The starting design is a 70-residue minibinder against an N-acetyltransferase from Portibacter lacus.

Target sequence: MMQEGYLFFSERLGFRLWKETDLKIYTELSSDPEVMRFFPQEFWLDERSAKLSISGFQKHYREYGFTYFAVDKLDTADFIGFIGVKTISYDAFFAPAVDIGWRLHKDFWGNGYATEGAKRTLAWFFENFDLDRIVSMTPEKNIPSENVMIKIGMNKIETFNHPLLVTEDPLSKHVLYEIKK

Starting design: MEDLDEDLEDDLEDLDDPDAFLDVMREYAPKSSKTLFELYYFYTSFNPPYSSRVFREYKKLLLELFRRRR

Co-folded model of the target and the binder:
Amino acid sequence: MMQEGYLFFSERLGFRLWKETDLKIYTELSSDPEVMRFFPQEFWLDERSAKLSISGFQKHYREYGFTYFAVDKLDTADFIGFIGVKTISYDAFFAPAVDIGWRLHKDFWGNGYATEGAKRTLAWFFENFDLDRIVSMTPEKNIPSENVMIKIGMNKIETFNHPLLVTEDPLSKHVLYEIKK
Amino acid sequence: MEDLDEDLEDDLEDLDDPDAFLDVMREYAPKSSKTLFELYYFYTSFNPPYSSRVFREYKKLLLELFRRRR
Repeated sequence: MMQEGYLFFSERLGFRLWKETDLKIYTELSSDPEVMRFFPQEFWLDERSAKLSISGFQKHYREYGFTYFAVDKLDTADFIGFIGVKTISYDAFFAPAVDIGWRLHKDFWGNGYATEGAKRTLAWFFENFDLDRIVSMTPEKNIPSENVMIKIGMNKIETFNHPLLVTEDPLSKHVLYEIKK
Repeated sequence: MEDLDEDLEDDLEDLDDPDAFLDVMREYAPKSSKTLFELYYFYTSFNPPYSSRVFREYKKLLLELFRRRR
């Protein structure tokens, strides 16, 4: 077995459950202004909120069998961020739904890792769960993430104002993408 | 993040009753949208699937905070 503790693999990436030792690097990832620039600053994490987020990802996995997984590069074992699927936590016209999302450390951008990992995650999810669609969304301004949605074969449905934000927030307007089994 | 003390954070992790969380949210959230987002984010991270009642109260409080800033 190439590396223990991975639930599944893509060509270059391993997908695993979160560990207590991830807290420091995840806090650094989710407080980095370059990484978090498309999130209202109220959503940027500190160590306390990162700890609660990791606990939440673990609880989601226990409840549903899927979550936003911690992701490592297989060749170096470096943590690069998260890629995964989670249930939607708000009312919307497309809810109830599961979404696919990712957040990678800036040192790993430009290598196709989000696309590779997201494609593998879609395949893993549809292979293991009896659900027939996944959505994804991001602020209109987040062109790089929208490009990943296109590359993994999702289709643009519409734009909408994110239910967790006031409509006057400059990040309120999101694109919605969907893929069906 | 607004200063949530460590005992409150532990209580939020174990809080699975929507009515009890609504009381927490109404008490702490009116001071800032940051506090409101953090409370809602913590609750939904620990209690999937989410409660529409809690979400609707979140939206109500968010709009009230936005209105006060004007």

The binder's helix 3 lies across target helical residues, including E42, F43, L52 and K59. Helix 4 and the loop before it meet target loops at S89 to D91 and P163 to E168, while the binder's N-terminal end reaches target R48. All structures and outcomes here are computed, and none was measured. Each variant mutates the binder and is compared with the best design so far.

## Position 62

Problem: What does L62->F do in helix 4?

Solution: Predicted binding is greatly reduced. L62 rests against target L165 and V166, whereas the variant cannot be placed reliably. The ring may be too bulky for this hydrophobic patch.

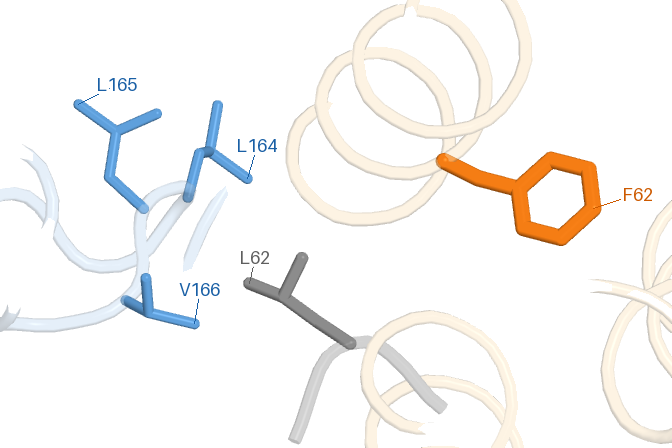
L62->F overlaid on the earlier pose near target L164, L165 and V166, with the old side chain gray, the new one orange and target residues blue. Throughout, dashed lines are the polar contacts of just the one model drawn; the description keeps to bonds found in a majority of the models.

## Positions 33 and 50

Problem: How does S33->N + Y50->T fare?

Solution: The predicted effect is negative. In helix 3, N33 still touches target E42 but lacks serine's hydrogen bond. In the loop, Y50 lies along target S89 to D91, hydrogen-bonding to the Y90 and D91 backbone, while the short T50 only grazes S89. That looks the larger loss, though neither mutation is tested alone.

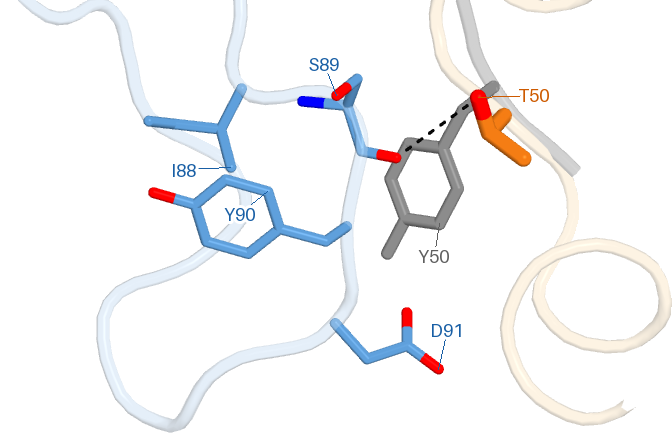
Y50->T beside target S89, Y90 and D91.

## Position 40

Problem: What follows from Y40->Q in helix 3?

Solution: Predicted binding drops sharply, and no dependable pose emerges. Y40 hydrogen-bonds to the target S89 backbone and leans on target L164. Glutamine can also donate a hydrogen bond, but probably lacks the reach and flat surface to bridge both loops.

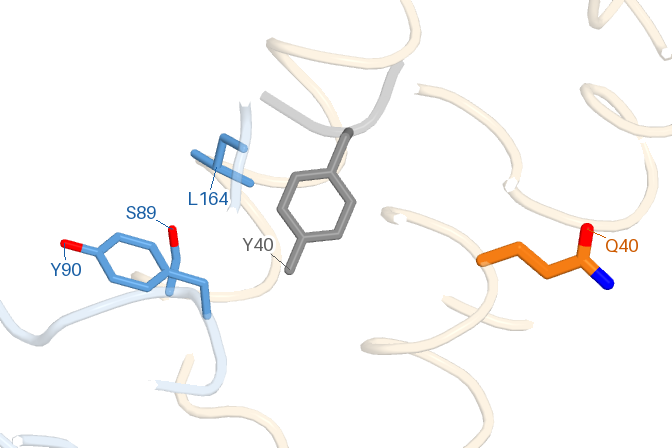
Y40->Q overlaid on the earlier pose near target S89 and L164.

## Position 40 again

Problem: How does Y40->S compare with the best design so far?

Solution: The predicted effect is strongly negative, with the placement again uncertain. Serine keeps a hydroxyl, but tyrosine's ring seems necessary to carry that group to target S89 and to cover L164.

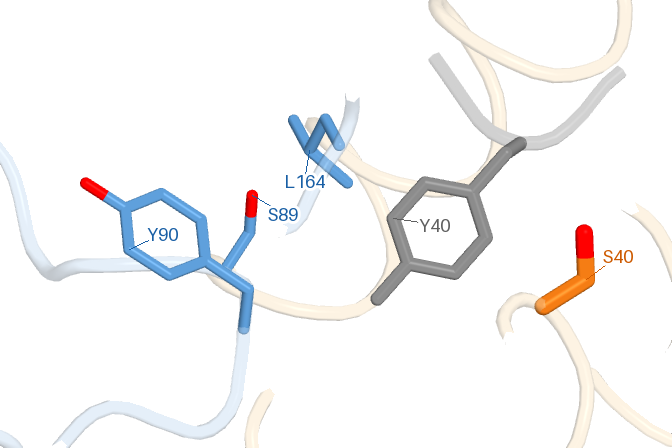
Y40->S overlaid on the earlier pose near target S89 and L164.

## Position 37

Problem: What happens with F37->P in helix 3?

Solution: Predicted binding is much reduced, and the complex is poorly defined. Proline removes the ring that meets target F43 and may also distort the helix.

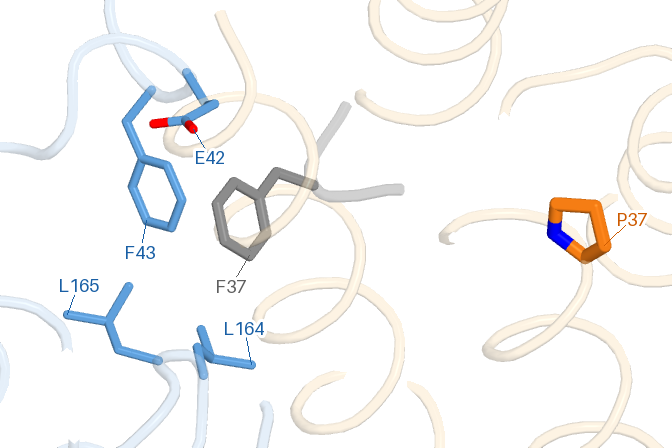
F37->P overlaid on the earlier pose near target E42 and F43.

## Position 37 again

Problem: What is the effect of F37->K?

Solution: It is strongly negative in the prediction, with no reliable pose. Lysine suits helices, so distortion alone is unlikely to explain both results. The shared loss is the aromatic contact with target F43.

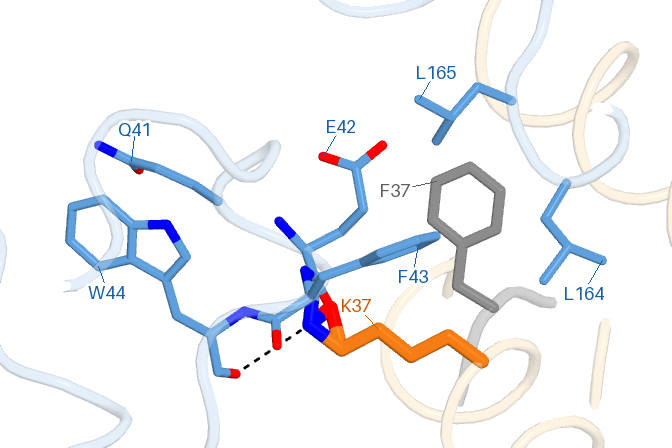
F37->K near target E42, F43 and W44.

## Position 59

Problem: How does K59->F in helix 4 fare?

Solution: Predicted binding falls steeply. The binder's K59 only brushes target P163, yet the variant finds no convincing placement. That faint contact does not explain the result, though a rigid ring may fit poorly beside the loop.

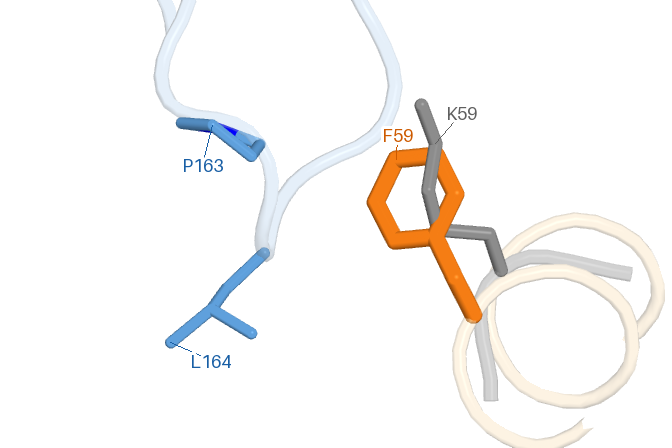
K59->F overlaid on the earlier pose near target P163 and L164.

## Position 66

Problem: What does F66->H do in helix 4?

Solution: Predicted binding is improved, and H66 is carried forward. F66 touches target V166 and E168, while H66 here touches only V166. A more polar ring may suit a spot near a glutamate, but the contacts offer no clear reason for the gain.

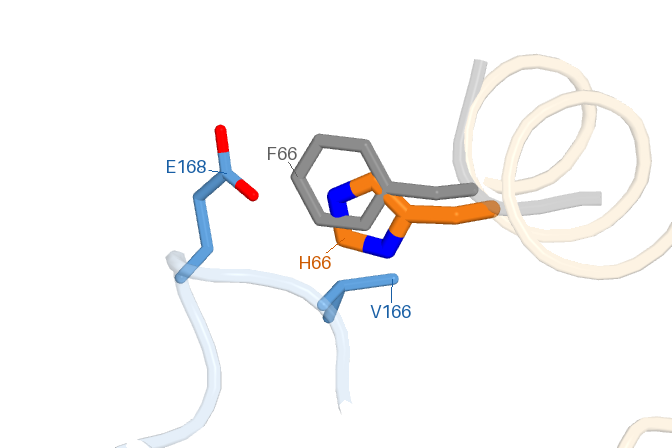
F66->H beside target V166 and E168.

## Positions 5 and 59

Problem: What comes of D5->S + K59->R?

Solution: The predicted effect is positive, and both mutations are kept. In the N-terminal loop, S5 grazes target R48, where D5 had no lasting contact. In the H66 design, the binder's K59 already hydrogen-bonds to the backbone of target P163 and L165. R59 retains those bonds, though not the packing against P163. Elsewhere, binder E9 gains contact with target L52, and binder F42 with target S49. Neither mutation can be credited alone.

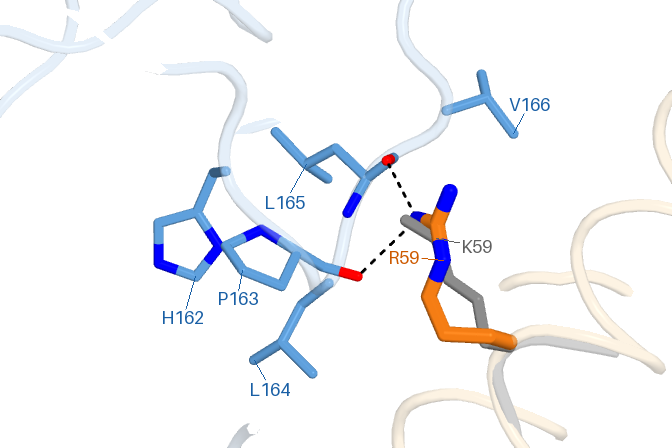
K59->R beside target P163, L164 and L165.

## Position 55

Problem: How does F55->Y in helix 4 turn out?

Solution: Predicted binding is reduced. The ring still sits among target Y90, D91, P163 and L164, and Y55 adds a hydrogen bond to the P163 backbone. However, binder L4 and E9 lose their hold on target R48, and binder E38 comes near the like-charged target D46. The hydroxyl may shift the whole binder, costing more than it adds.

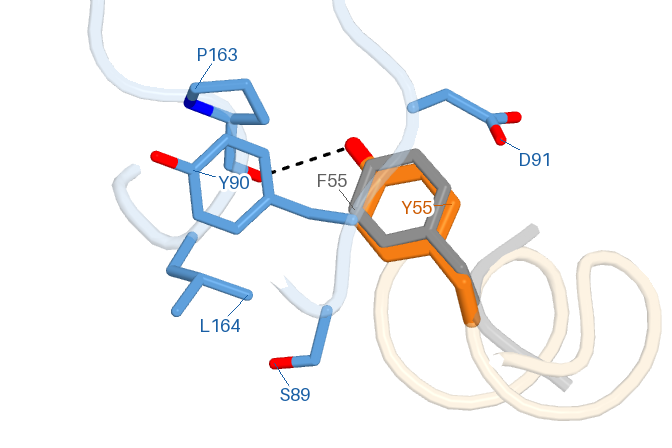
F55->Y among target Y90, D91, P163 and L164.

## Positions 6 and 59

Problem: What does E6->R + R59->H do?

Solution: The predicted effect is negative. Position 6 in helix 1 only skims target R48 before and after, though it now carries the same charge. The shorter H59 keeps the hydrogen bond to the target P163 backbone but loses the one to L165. Either mutation could be responsible.

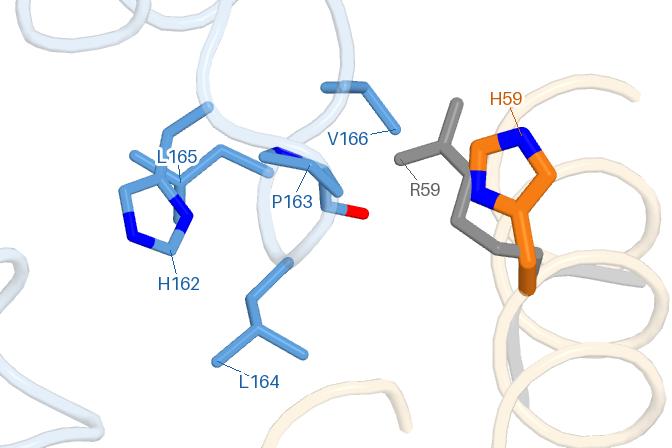
R59->H beside target P163, L164 and L165.

## Positions 34 and 46

Problem: How does K34->Y + F46->Y in helix 3 fare?

Solution: Predicted binding is greatly reduced, leaving no trustworthy pose. K34 lies against the oppositely charged target E42, and F46 covers target L52, S55, G56 and K59. Losing the charge or crowding that surface with a hydroxyl might each do harm, and the pair cannot be separated.

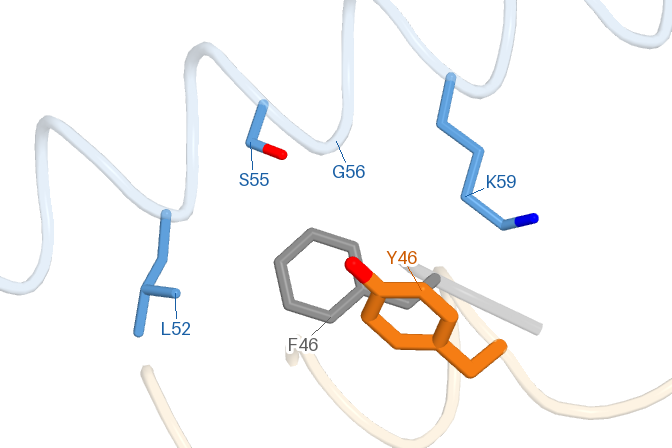
F46->Y overlaid on the earlier pose near target L52, S55, G56 and K59.

## Positions 45 and 50

Problem: What results from S45->M + Y50->H?

Solution: Predicted binding is about unchanged, and neither mutation is kept. In helix 3, S45 scarcely reaches target G56 and K59, whereas M45 settles against G56 and F57. H50 still packs against target S89 and Y90 and hydrogen-bonds to D91, but lacks tyrosine's bonds to the backbone. Binder L4 and Y41 also lose contacts with target R48 and S53, respectively. Gains and losses may cancel.

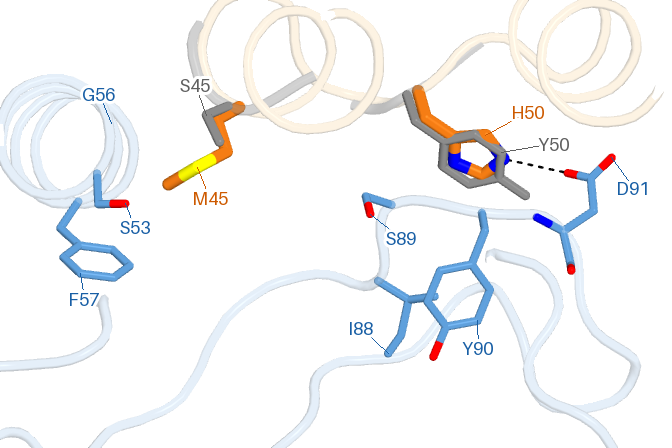
S45->M + Y50->H near target G56, F57 and S89 to D91.

## Position 46

Problem: What does F46->L do?

Solution: Predicted binding is essentially unchanged, so F46 stays. Leucine keeps the packing and main-chain hydrogen bond with target K59 but no longer covers L52, S55 and G56, and binder E9 stops packing against target R48. The ring's extra coverage appears dispensable.

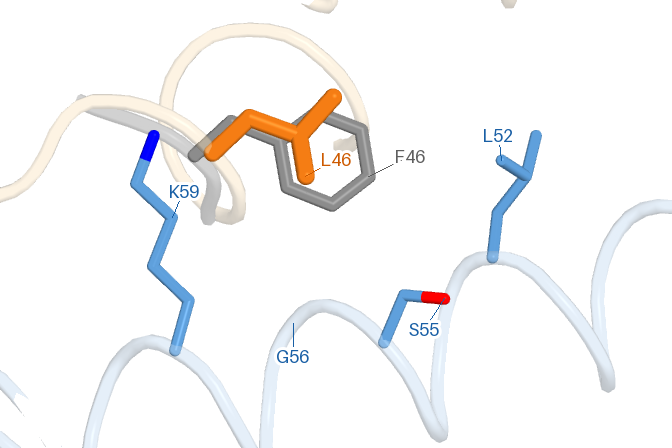
F46->L near target L52, S55, G56 and K59.

## Position 59 again

Problem: What is the effect of R59->F?

Solution: The predicted effect is strongly negative, and the pose becomes uncertain. Phenylalanine's side chain cannot donate arginine's hydrogen bonds to the backbone of target P163 and L165. As with K59->F, this site seems to prefer a long, flexible, positively charged residue.

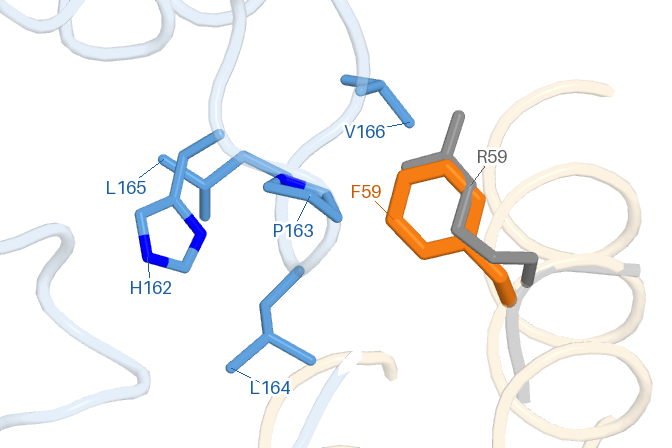
R59->F overlaid on the earlier pose near target P163 and L165.

## Position 9

Problem: How does E9->V in helix 1 fare?

Solution: Predicted binding is improved, and V9 is kept. E9 forms a salt bridge with target R48 and touches L52, while V9 meets only L52. Binder Y41 also loses its hydrogen bond and packing with target S53. A nonpolar partner for L52 may be worth more than a salt bridge that competes with water.

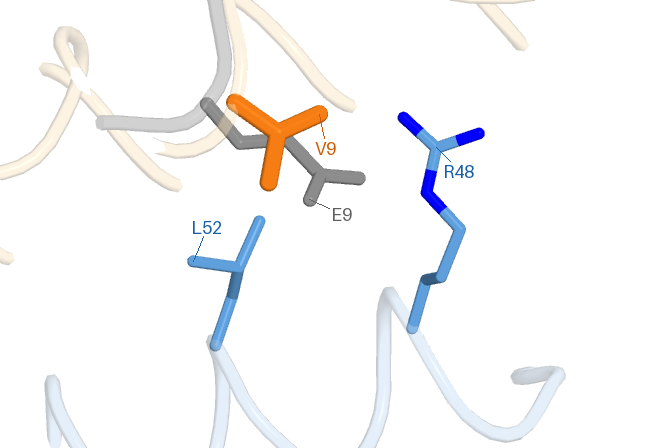
E9->V beside target R48 and L52.

## What this target wants

The best design carries D5->S + E9->V + K59->R + F66->H. Its predicted binding is much improved over the start, with a confidently modelled interface.

Final design: MEDLSEDLVDDLEDLDDPDAFLDVMREYAPKSSKTLFELYYFYTSFNPPYSSRVFREYRKLLLELHRRRR

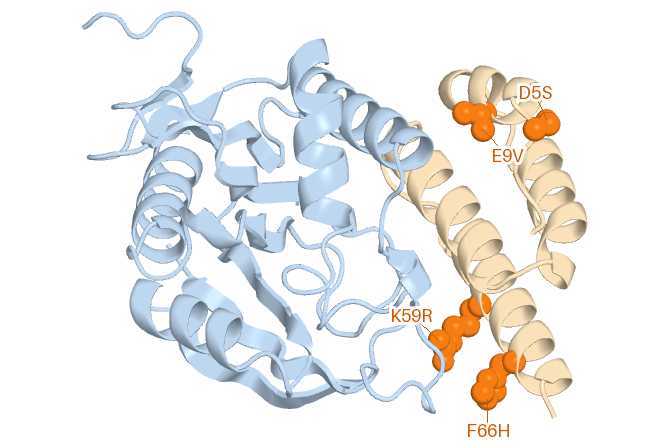
The final complex, with the target pale blue, the binder pale orange and side chains that differ from the start as orange spheres.

The predictions favor an aromatic core on the binder: F37 against target F43, Y40 bridging target S89 and L164, and F55 between the two target loops. Binder Y50 appears to suit target S89 to D91, though it is only ever changed in pairs. Along target P163 to E168, they favor a long hydrogen-bond donor such as arginine at binder position 59, leucine at 62 and histidine at 66. Valine at binder position 9 is preferred beside target L52, and position 46 accepts phenylalanine or leucine.

The predictions argue against removing the rings at binder positions 37 and 40, placing phenylalanine at 59 or 62, and adding a hydroxyl at 55. An extra hydrogen bond or salt bridge does not guarantee better predicted binding on this target.